Engineer: A loop phenylalanine, ringed by binder side chains, marks this site on the target, a MobA-like NTP transferase domain-containing protein from Actinomycetota.

The target sequence is: MSPTLVIMAGGLGTRFGGDKQLIPVGPGGETFLDLAITDAAESGIHEVLIVARTNLDALLRQHLETQDHSASSIRIAHQDSFGPARSKPWGTGHAVLCAAAESSGSLVVLNADDYYGTGGSALAAEGLSGDDEERAVLVAYELEGTLSPDGLVSRGVCELEGGHLVGLVETHGIRKVGGQIHAEDPPGRLDPVTPVSMNLWGLPRRVLDQLDRQWSDFHSANSDDKDIEFLLPEAIEQQRARGLVIVDVVRSGESWMGITNPEDLAVARRAFAGGL

The starting design, a 93-residue minibinder, is: NEQLEAREKLIKYLRKSKKKAIEFMKELFKEFSDDEDVDEEELDENIKEVYKAMKKYEKGKEKDLEKIVKVMKKKGLPDDLIFFLLFVLMRLQ

A model of the two together, with the target as the first chain:
């Protein structure tokens, strides 16, 4: 059974935020979102659900009209219309639940602002092919390839045994200095090839049902907080730690790329200048 | 949709009127910025320089996107506005 591709396009901080999700990187006007859709379709994943805020909907539809996605069925879900209202989005765990409410079967989940290589979603889908409702998939990337040249990053560091996650440690203040990679919290040195989460997951329905229960508890405890987020990696790690899920970690052999700052756009456009 | 309308408005002004484009870009700066104490003369100078850089890029006299981003950052534009302007600039291409 083929999963639904879920593209998380909901991390907007301003009235006019969201433009970076739809900035062209390719010569045909292709965005990372378009690349994800095309790459997934080549792997047999034809159902697509874009999770966005309502104010991005018209821009998304206008953009999609310029691209040939005839191999895919594309729908848009509005995170800001799902569940309790808040001006700041509730986080990536909530975004996934928004998608789960409008879909059936397993999900392959990724960020609209990132490029995962041509095979990223295929790796997640292959990990789901055993139809084990107690197994999730995390596609991991090498830490060194995810660093910012000019700033600090936070990454979910994967601790592994036998290809299974035994810990997912959110690690802050990561930078490369003098050829070595250091973190501030938890403090320490990190191996350049350390597997890290870039939020590319394969999630079966049972894991999504458990996520919904976690969300209910989270919201009950935090309903008046304006800033706290219900984050997907933290929620899945909680399920793992409680013995409710086994997370298979599949290491991608491809390079990850993200657009976080305007400077990243120039790098991405040079990388894709030769065509897609 | 307010975002789409704002982008179309700036595109129209960039094609038709330098004066209107610069005035609208100053309005956008104020909407994207948290700083309510804006020096209007400095803002006017900074936005005019950003406008000039955008037009040079549009005319093909500047092909390095990184240089345009550097100008925008140097003139104090917040990242969200920079993405907005880059989106508009690419639609003009």
């Amino acid at each position: 059974m083929s999963p639904t591709l879920v593209i998380m396009a909901g991390g907007l901080g301003t009235r006019f935020g969201g433009d970076k999700q739809l900035i062209p990187v390719g010569p045909g006007g292709e965005t990372f979102l378009d690349l994800a859709i095309t790459d997934a379709a080549e792997s047999g994943i034809h159902e697509v659900l874009i999770v966005a805020r309502t104010n991005l909907d018209a821009l998304l539809r206008q953009h999609l009209e310029t691209q040939d996605h005839s191999a895919s069925s594309i729908r848009i879900a509005h995170q800001d219309s799902f569940g309790p209202a808040r001006s700041k989005p509730w986080g990536t765990g909530h975004a996934v639940l928004c998608a789960a409410a409008e879909s059936s079967g397993s999900l392959v989940v990724l960020n609209a602002d990132d490029y995962y290589g041509t095979g990223g979603s295929a790796l997640a889908a292959e990990g789901l092919s055993g139809d084990d409702e107690e197994r999730a998939v995390l596609v991991a990337y090498e830490l060194e390839g995810t660093l910012s040249p000019d700033g600090l990053v936070s990454r979910g560091v994967c601790e592994l045994e036998g290809g299974h996650l035994v810990g997912l440690v959110e690690t802050h203040g990561i930078r490369k200095v003098g050829g070595q990679i250091h973190a501030e919290d938890p403090p320490g040195r990190l191996d350049p090839v350390t597997p890290v989460s870039m939020n590319l997951w394969g999630l079966p329905r049972r894991v999504l049902d458990q996520l919904d229960r976690q969300w209910s508890d989270f919201h009950s405890a935090n309903s008046d907080d304006k800033d706290i987020e219900f984050l997907l990696p933290e929620a899945i790690e909680q399920q793992r730690a409680r013995g409710l899920v086994i997370v298979d970690v599949v290491r991608s052999g491809e390079s990850w790329m993200g657009i976080t700052n305007p400077e990243d756009l120039a790098v991405a456009r040079r990388a894709f200048a030769g065509g897609l | 949709n307010e975002q789409l309308e704002a982008r179309e408005k700036l595109i129209k002004y960039l094609r038709k009127s330098k004066k209107k484009a610069i005035e609208f870009m100053k309005e956008l700066f104020k909407e994207f910025s948290d700083d309510e104490d804006v020096d209007e003369e400095e803002l006017d100078e900074n936005i005019k320089e950003v406008y000039k850089a955008m037009k040079k890029y549009e005319k093909g006299k500047e092909k390095d996107l990184e240089k345009i981003v550097k100008v925008m950052k140097k003139k104090g534009l917040p990242d969200d506005l920079i993405f907005f302007l880059l989106f508009v600039l690419m639609r003009l291409q």

How do they meet?

Analyst: That residue is the target's Phe16, which binder helices 1, 2 and 5 surround. Helices 4 and 5 cover a second target patch around Pro262. All structures and effects on binding here are computed estimates, untested by experiment.

Engineer: The starting design is our incumbent, the design to beat. What does L28R/K73Y do?

Analyst: Binder Leu28 grazes target Phe16, and binder Lys73 forms a salt bridge with target Glu263. Predicted affinity decreases. Tyr73 lies against the target's Pro262 and Glu263, but Arg28 finds no steady partner, and binder Gln3 and Ala6 lose Phe16. Arginine may disturb the packing near that ring, though neither edit is tested alone.

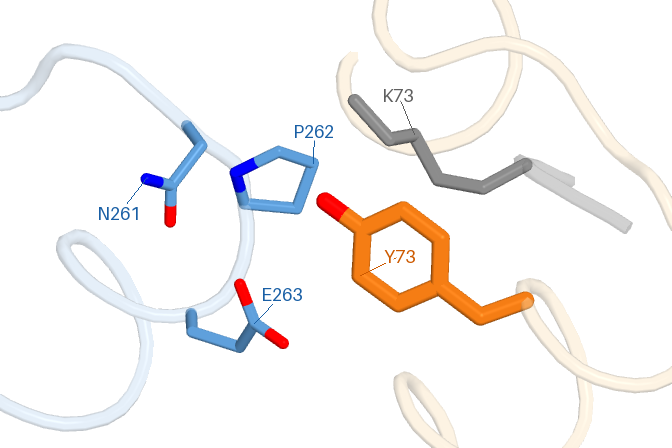
K73Y beside target Pro262 and Glu263, with the old side chain gray, the new one orange and target residues blue. Throughout, dashed lines are the polar contacts of just the one model drawn; the text goes by what most predictions agree on, which may be fewer bonds.

Engineer: What about E31Q/F83L?

Analyst: Binder Glu31 pairs with target Arg15, while binder Phe83 nestles among the target's Lys20, Ile23, Ile259, Asn261 and Pro262. Predicted affinity decreases sharply. No reliable pose emerges, so new contacts can't be read. Losing either the charge pair or the ring could be responsible.

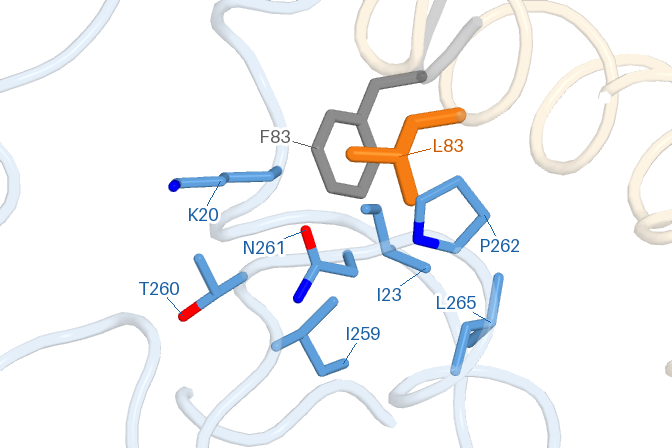
F83L among target Lys20, Ile23, Ile259 and Pro262.

Engineer: And L65Q/L86F?

Analyst: Both binder leucines touch target Leu265, and Leu65 also reaches target Ala266. The result is a large decrease in predicted affinity. Gln65 hydrogen-bonds to target Arg269, and Phe86 meets Leu265 and Arg269, both of which binder Met90 loses. The larger ring may crowd Met90, or glutamine may suit this nonpolar spot poorly.

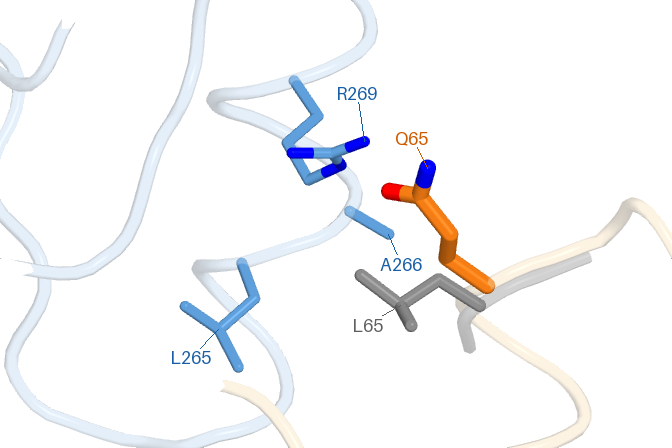
L65Q near target Leu265, Ala266 and Arg269.

Engineer: How does E31R/K73P fare?

Analyst: Binder Glu31 and Lys73 form salt bridges with target Arg15 and Glu263, respectively. Predicted affinity decreases steeply, and the binder can't be placed with confidence. Arg31 would face a like charge, and proline tends to break helices, so either edit is a plausible cause.

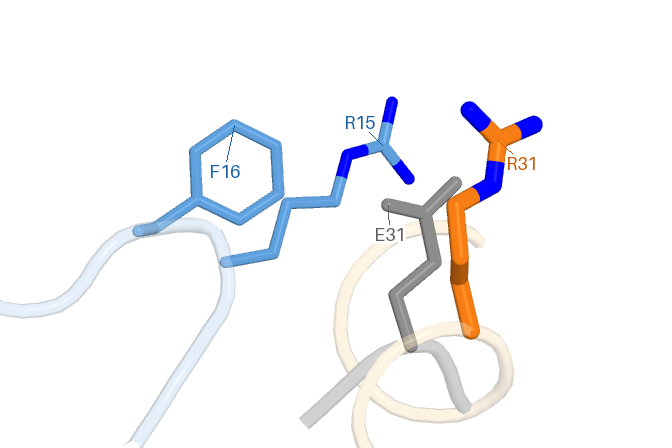
E31R, laid onto the earlier design's pose, near target Arg15 and Phe16.

Engineer: What happens with R7M/V69I?

Analyst: Binder Arg7 bonds to the target's Phe16 backbone, pairs with its Asp19 and touches its Leu59. Binder Val69 rests on target Pro262 and Glu263. Predicted affinity increases, and this becomes the incumbent. Met7 keeps only Leu59, and Ile69 only Pro262, while binder Gln3 takes up a hydrogen bond to Asp19. Better nonpolar fit may outweigh the lost salt bridge, but the credit can't be split.

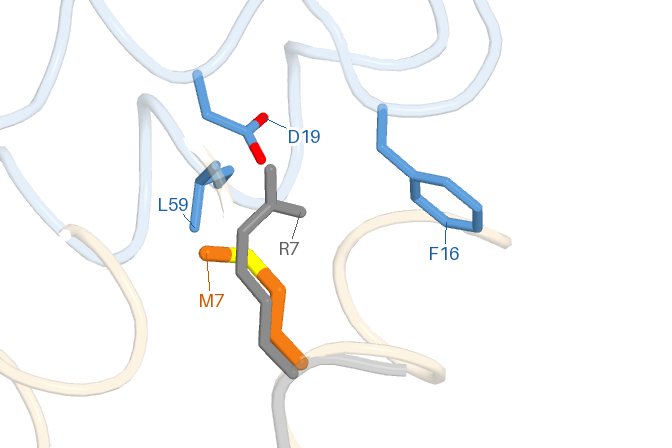
R7M beside target Phe16, Asp19 and Leu59.

Engineer: With those carried forward, what does Q3T/L65A do?

Analyst: Binder Gln3 touches target Phe16 besides bonding to Asp19, and binder Leu65 sits on target Leu265. Predicted affinity is about unchanged, so the incumbent stays. Thr3 meets target Phe16 and Leu59, while Ala65 only brushes the target. Binder Tyr57 and Asp64 gain polar contacts with target Arg269 and Arg270, perhaps offsetting what is lost.

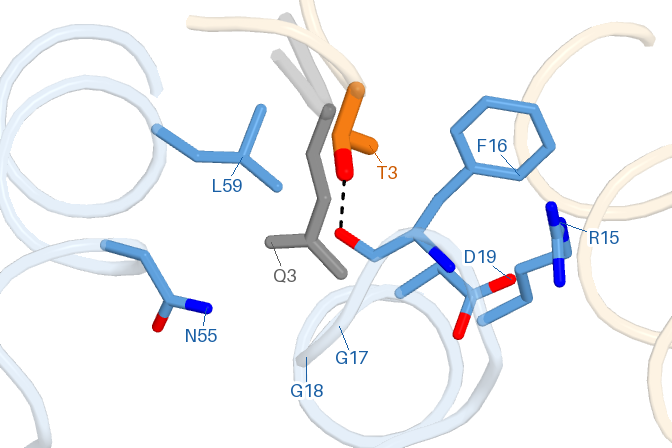
Q3T near target Phe16, Asp19 and Leu59.

Engineer: And E2F/D79N?

Analyst: Binder Glu2 leans on target Phe16, and binder Asp79 on target Pro262. Predicted affinity holds roughly level, and neither edit is kept. Both replacements retain those partners, and Asn79 adds a hydrogen bond to target Asn261. Such a bond may gain little if it merely replaces one to water.

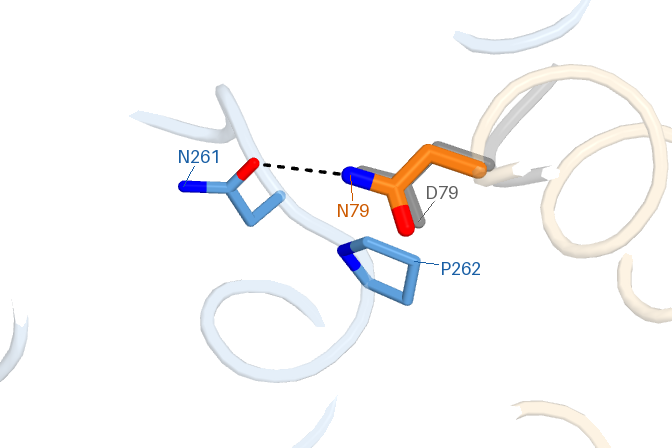
D79N beside target Asn261 and Pro262.

Engineer: What comes of Q3L/K73Y?

Analyst: Binder Gln3 contacts target Phe16 and Asp19, and binder Lys73 pairs with target Glu263. Predicted affinity increases, making this the new incumbent. Leu3 spans the target's Phe16, Asp19 and Leu59, and Tyr73 covers its Pro262 and Glu263. Binder Leu4 also reaches Leu59, and binder Tyr57 bonds to target Arg269. Broader nonpolar packing is a likely reason. K73Y appears in an earlier losing pair too, so its own share is uncertain.

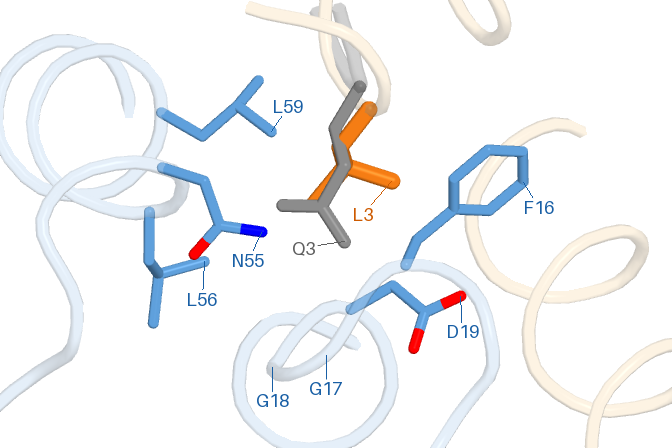
Q3L among target Phe16, Asp19 and Leu59.

Engineer: On that design, what does A6F/F83L do?

Analyst: Binder Ala6 sits against target Phe16, and binder Phe83 contacts the target's Lys20, Ile23 and the stretch from Ile259 to Pro262. Predicted affinity decreases greatly. Phe6 still touches Phe16, but Leu83 retains only Ile23 and Pro262. Leucine probably underfills the pocket, while bulk at position 6 may shift the binder's first few residues, which lose contacts.

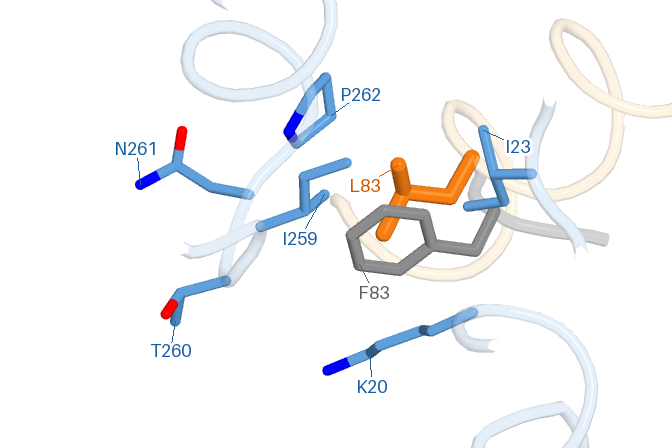
F83L with target Lys20, Ile23 and Ile259 through Pro262.

Engineer: How about L3F/R91E?

Analyst: Binder Leu3 lies across target Phe16, Asp19 and Leu59, while binder Arg91 skims target Leu59 and Gln62. There is a steep decrease in predicted affinity. Phe3 misses Asp19, Glu91 has no lasting contact, and binder Met7 comes off Leu59. The ring may fit awkwardly, although the charge reversal could also matter.

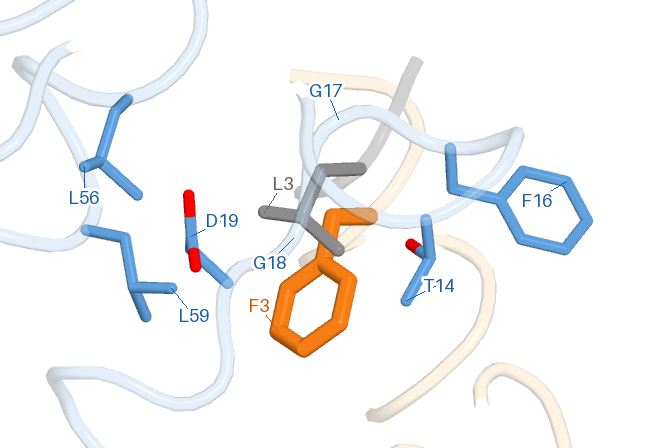
L3F near target Phe16, Asp19 and Leu59.

Engineer: What does A6D/L65M give?

Analyst: Binder Ala6 touches target Phe16, and binder Leu65 touches target Leu265. Predicted affinity decreases. Asp6 gains a salt bridge with target Arg15, and Met65 adds target Arg269, but binder Glu2 loses Phe16 and binder Tyr57 loses its bond to Arg269. Placing a charge beside the ring may cost more than the bridge returns.

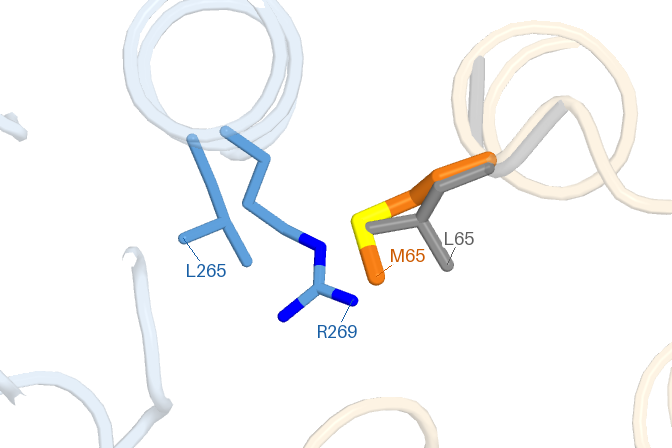
L65M beside target Leu265 and Arg269.

Engineer: And L3M/F87I?

Analyst: Binder Leu3 covers target Phe16, Asp19 and Leu59, and binder Phe87 fits among target Asp19, Leu22, Ile23 and Leu59. Predicted affinity decreases by a wide margin. Met3 keeps leucine's partners, whereas Ile87 reaches only Ile23. That points toward the lost ring, without isolating it.

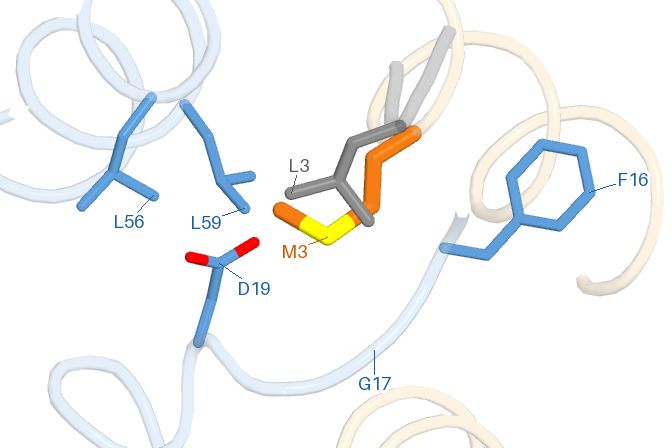
L3M against target Phe16, Asp19 and Leu59.

Engineer: What about the neighboring edits L3E/L4V?

Analyst: Both binder leucines rest on target Leu59, with Leu3 also on target Phe16 and Asp19. A large decrease in predicted affinity follows. Val4 keeps Leu59, but Glu3 lets it go and, while still touching Phe16, sits close to Asp19. Repulsion between the two acids is a likely contributor.

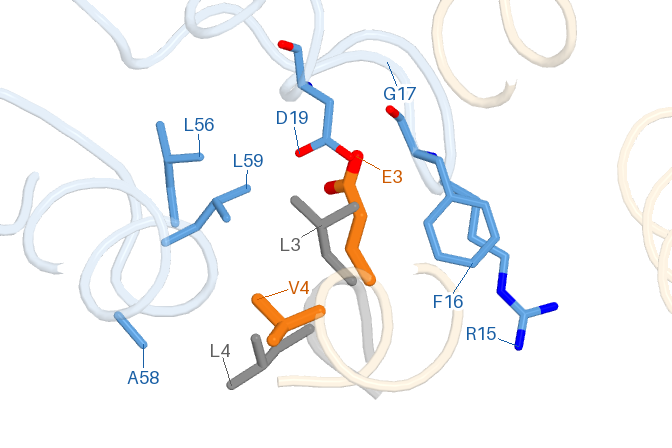
L3E/L4V near target Phe16, Asp19 and Leu59.

Engineer: How does K61E/F87E turn out?

Analyst: Binder Lys61, in a loop, has no stable target partner, while binder Phe87 contacts target Asp19, Leu22, Ile23 and Leu59. Predicted affinity decreases strongly. Glu61 is likewise unengaged, and Glu87 hardly reaches the ring's former partners. An acid probably suits this largely nonpolar pocket badly, especially next to Asp19.

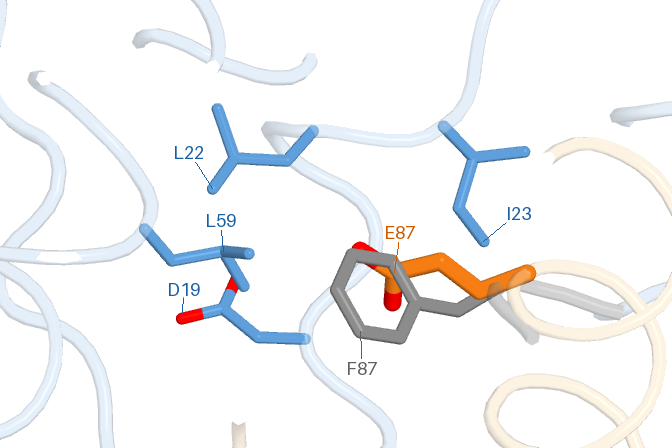
F87E among target Asp19, Leu22, Ile23 and Leu59.

Engineer: What is the effect of Y73I/F83M?

Analyst: Binder Tyr73 covers target Pro262 and Glu263, and binder Phe83 fills the space between target Lys20, Ile23 and Ile259 through Pro262. This trial brings a sharp decrease in predicted affinity. Ile73 keeps only Glu263, and Met83 only Ile23 and Pro262. Methionine, like leucine, seems unable to replace the broad ring at 83, though losing tyrosine may contribute.

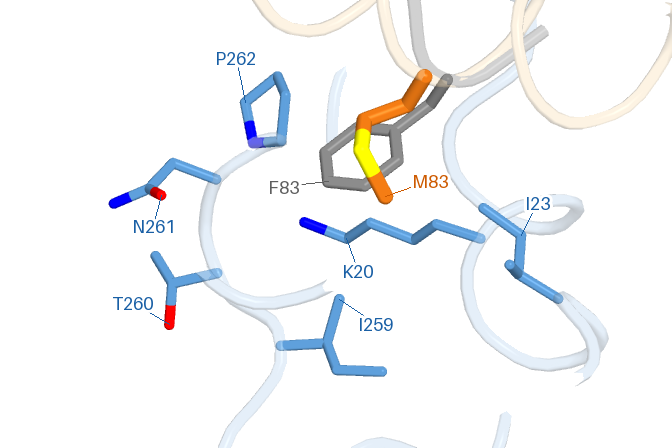
F83M with target Lys20, Ile23, Ile259 and Pro262.

Engineer: And A6D/M90I?

Analyst: Binder Ala6 meets target Phe16, and binder Met90 meets target Pro24. Here predicted affinity decreases. Both replacements keep those partners, with Asp6 adding a salt bridge to target Arg15 and Ile90 reaching target Arg269. However, binder Glu2, Leu4 and Phe32 lose contacts. Both trials containing A6D lose ground, suggesting that aspartate unsettles this region.

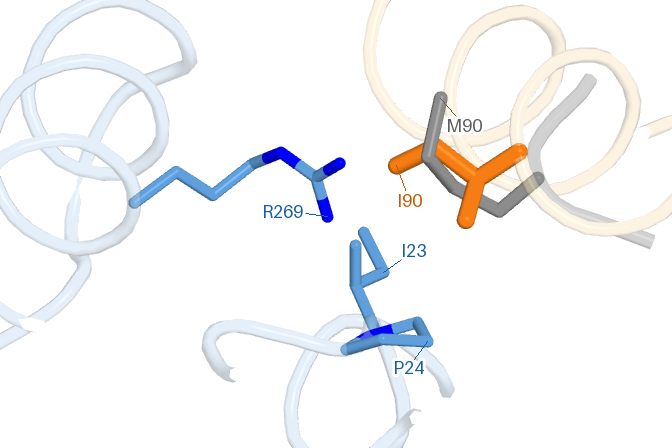
M90I near target Ile23, Pro24 and Arg269.

Engineer: What does D80Y/F83H do?

Analyst: Binder Asp80 rests against target Thr14, and binder Phe83 occupies its pocket between target Ile23 and Pro262. Predicted affinity decreases heavily, with no dependable pose from which to explain it. Histidine is smaller and more polar than phenylalanine, and tyrosine could crowd Thr14, but both are conjectures.

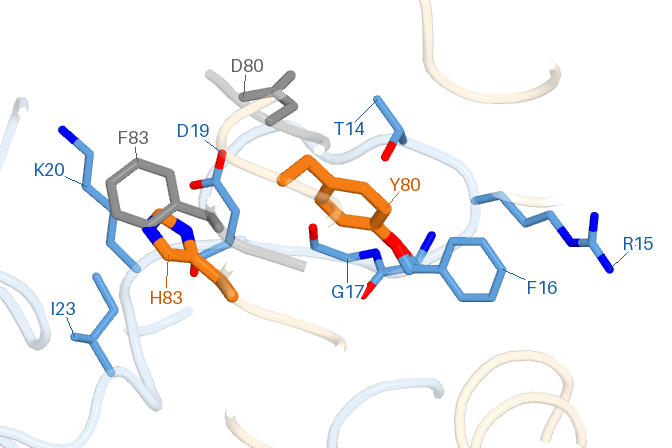
D80Y/F83H near target Thr14, Phe16, Lys20 and Ile23.

Engineer: Which design is best overall?

Analyst: The incumbent carrying Q3L/R7M/V69I/K73Y. Its predicted affinity increases greatly over the start, and its interface is modeled with confidence.

Its sequence is: NELLEAMEKLIKYLRKSKKKAIEFMKELFKEFSDDEDVDEEELDENIKEVYKAMKKYEKGKEKDLEKIIKVMYKKGLPDDLIFFLLFVLMRLQ

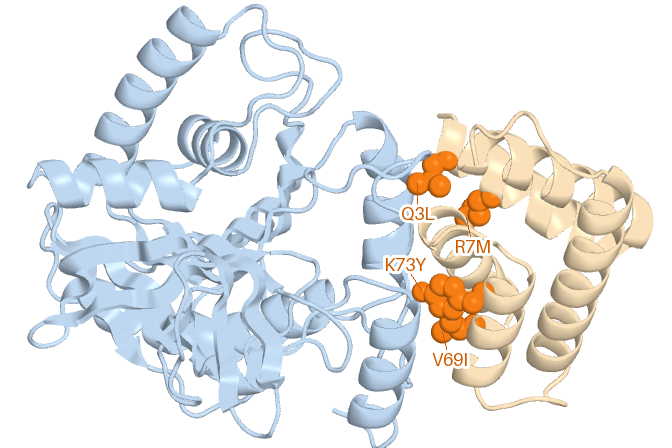
The final complex, with the target pale blue, the binder pale orange and side chains that differ from the start as orange spheres.

Engineer: So what does this target want from a binder?

Analyst: The predictions favor phenylalanines at binder positions 83 and 87, the first between target Ile23 and Pro262, the second against target Leu22, Ile23 and Leu59. Every trial replacing either fares far worse, although each includes a second edit.

Around those rings, they favor medium-sized nonpolar side chains facing target Leu59, namely binder Leu3 and Met7, with binder Ile69 and Tyr73 over target Pro262. Target Phe16 stays enclosed by binder residues including Leu3, the small Ala6, Phe32 and Phe84. Binder Glu31, Tyr57 and Glu66 supply polar partners for target Arg15, Arg269 and Arg270, though their separate worth is untested.

The predictions argue against smaller or polar residues at binder positions 83 and 87, acids facing target Asp19, bulk or charge at binder position 6, and proline within helix 4. They favor close nonpolar fit over simply adding salt bridges or hydrogen bonds.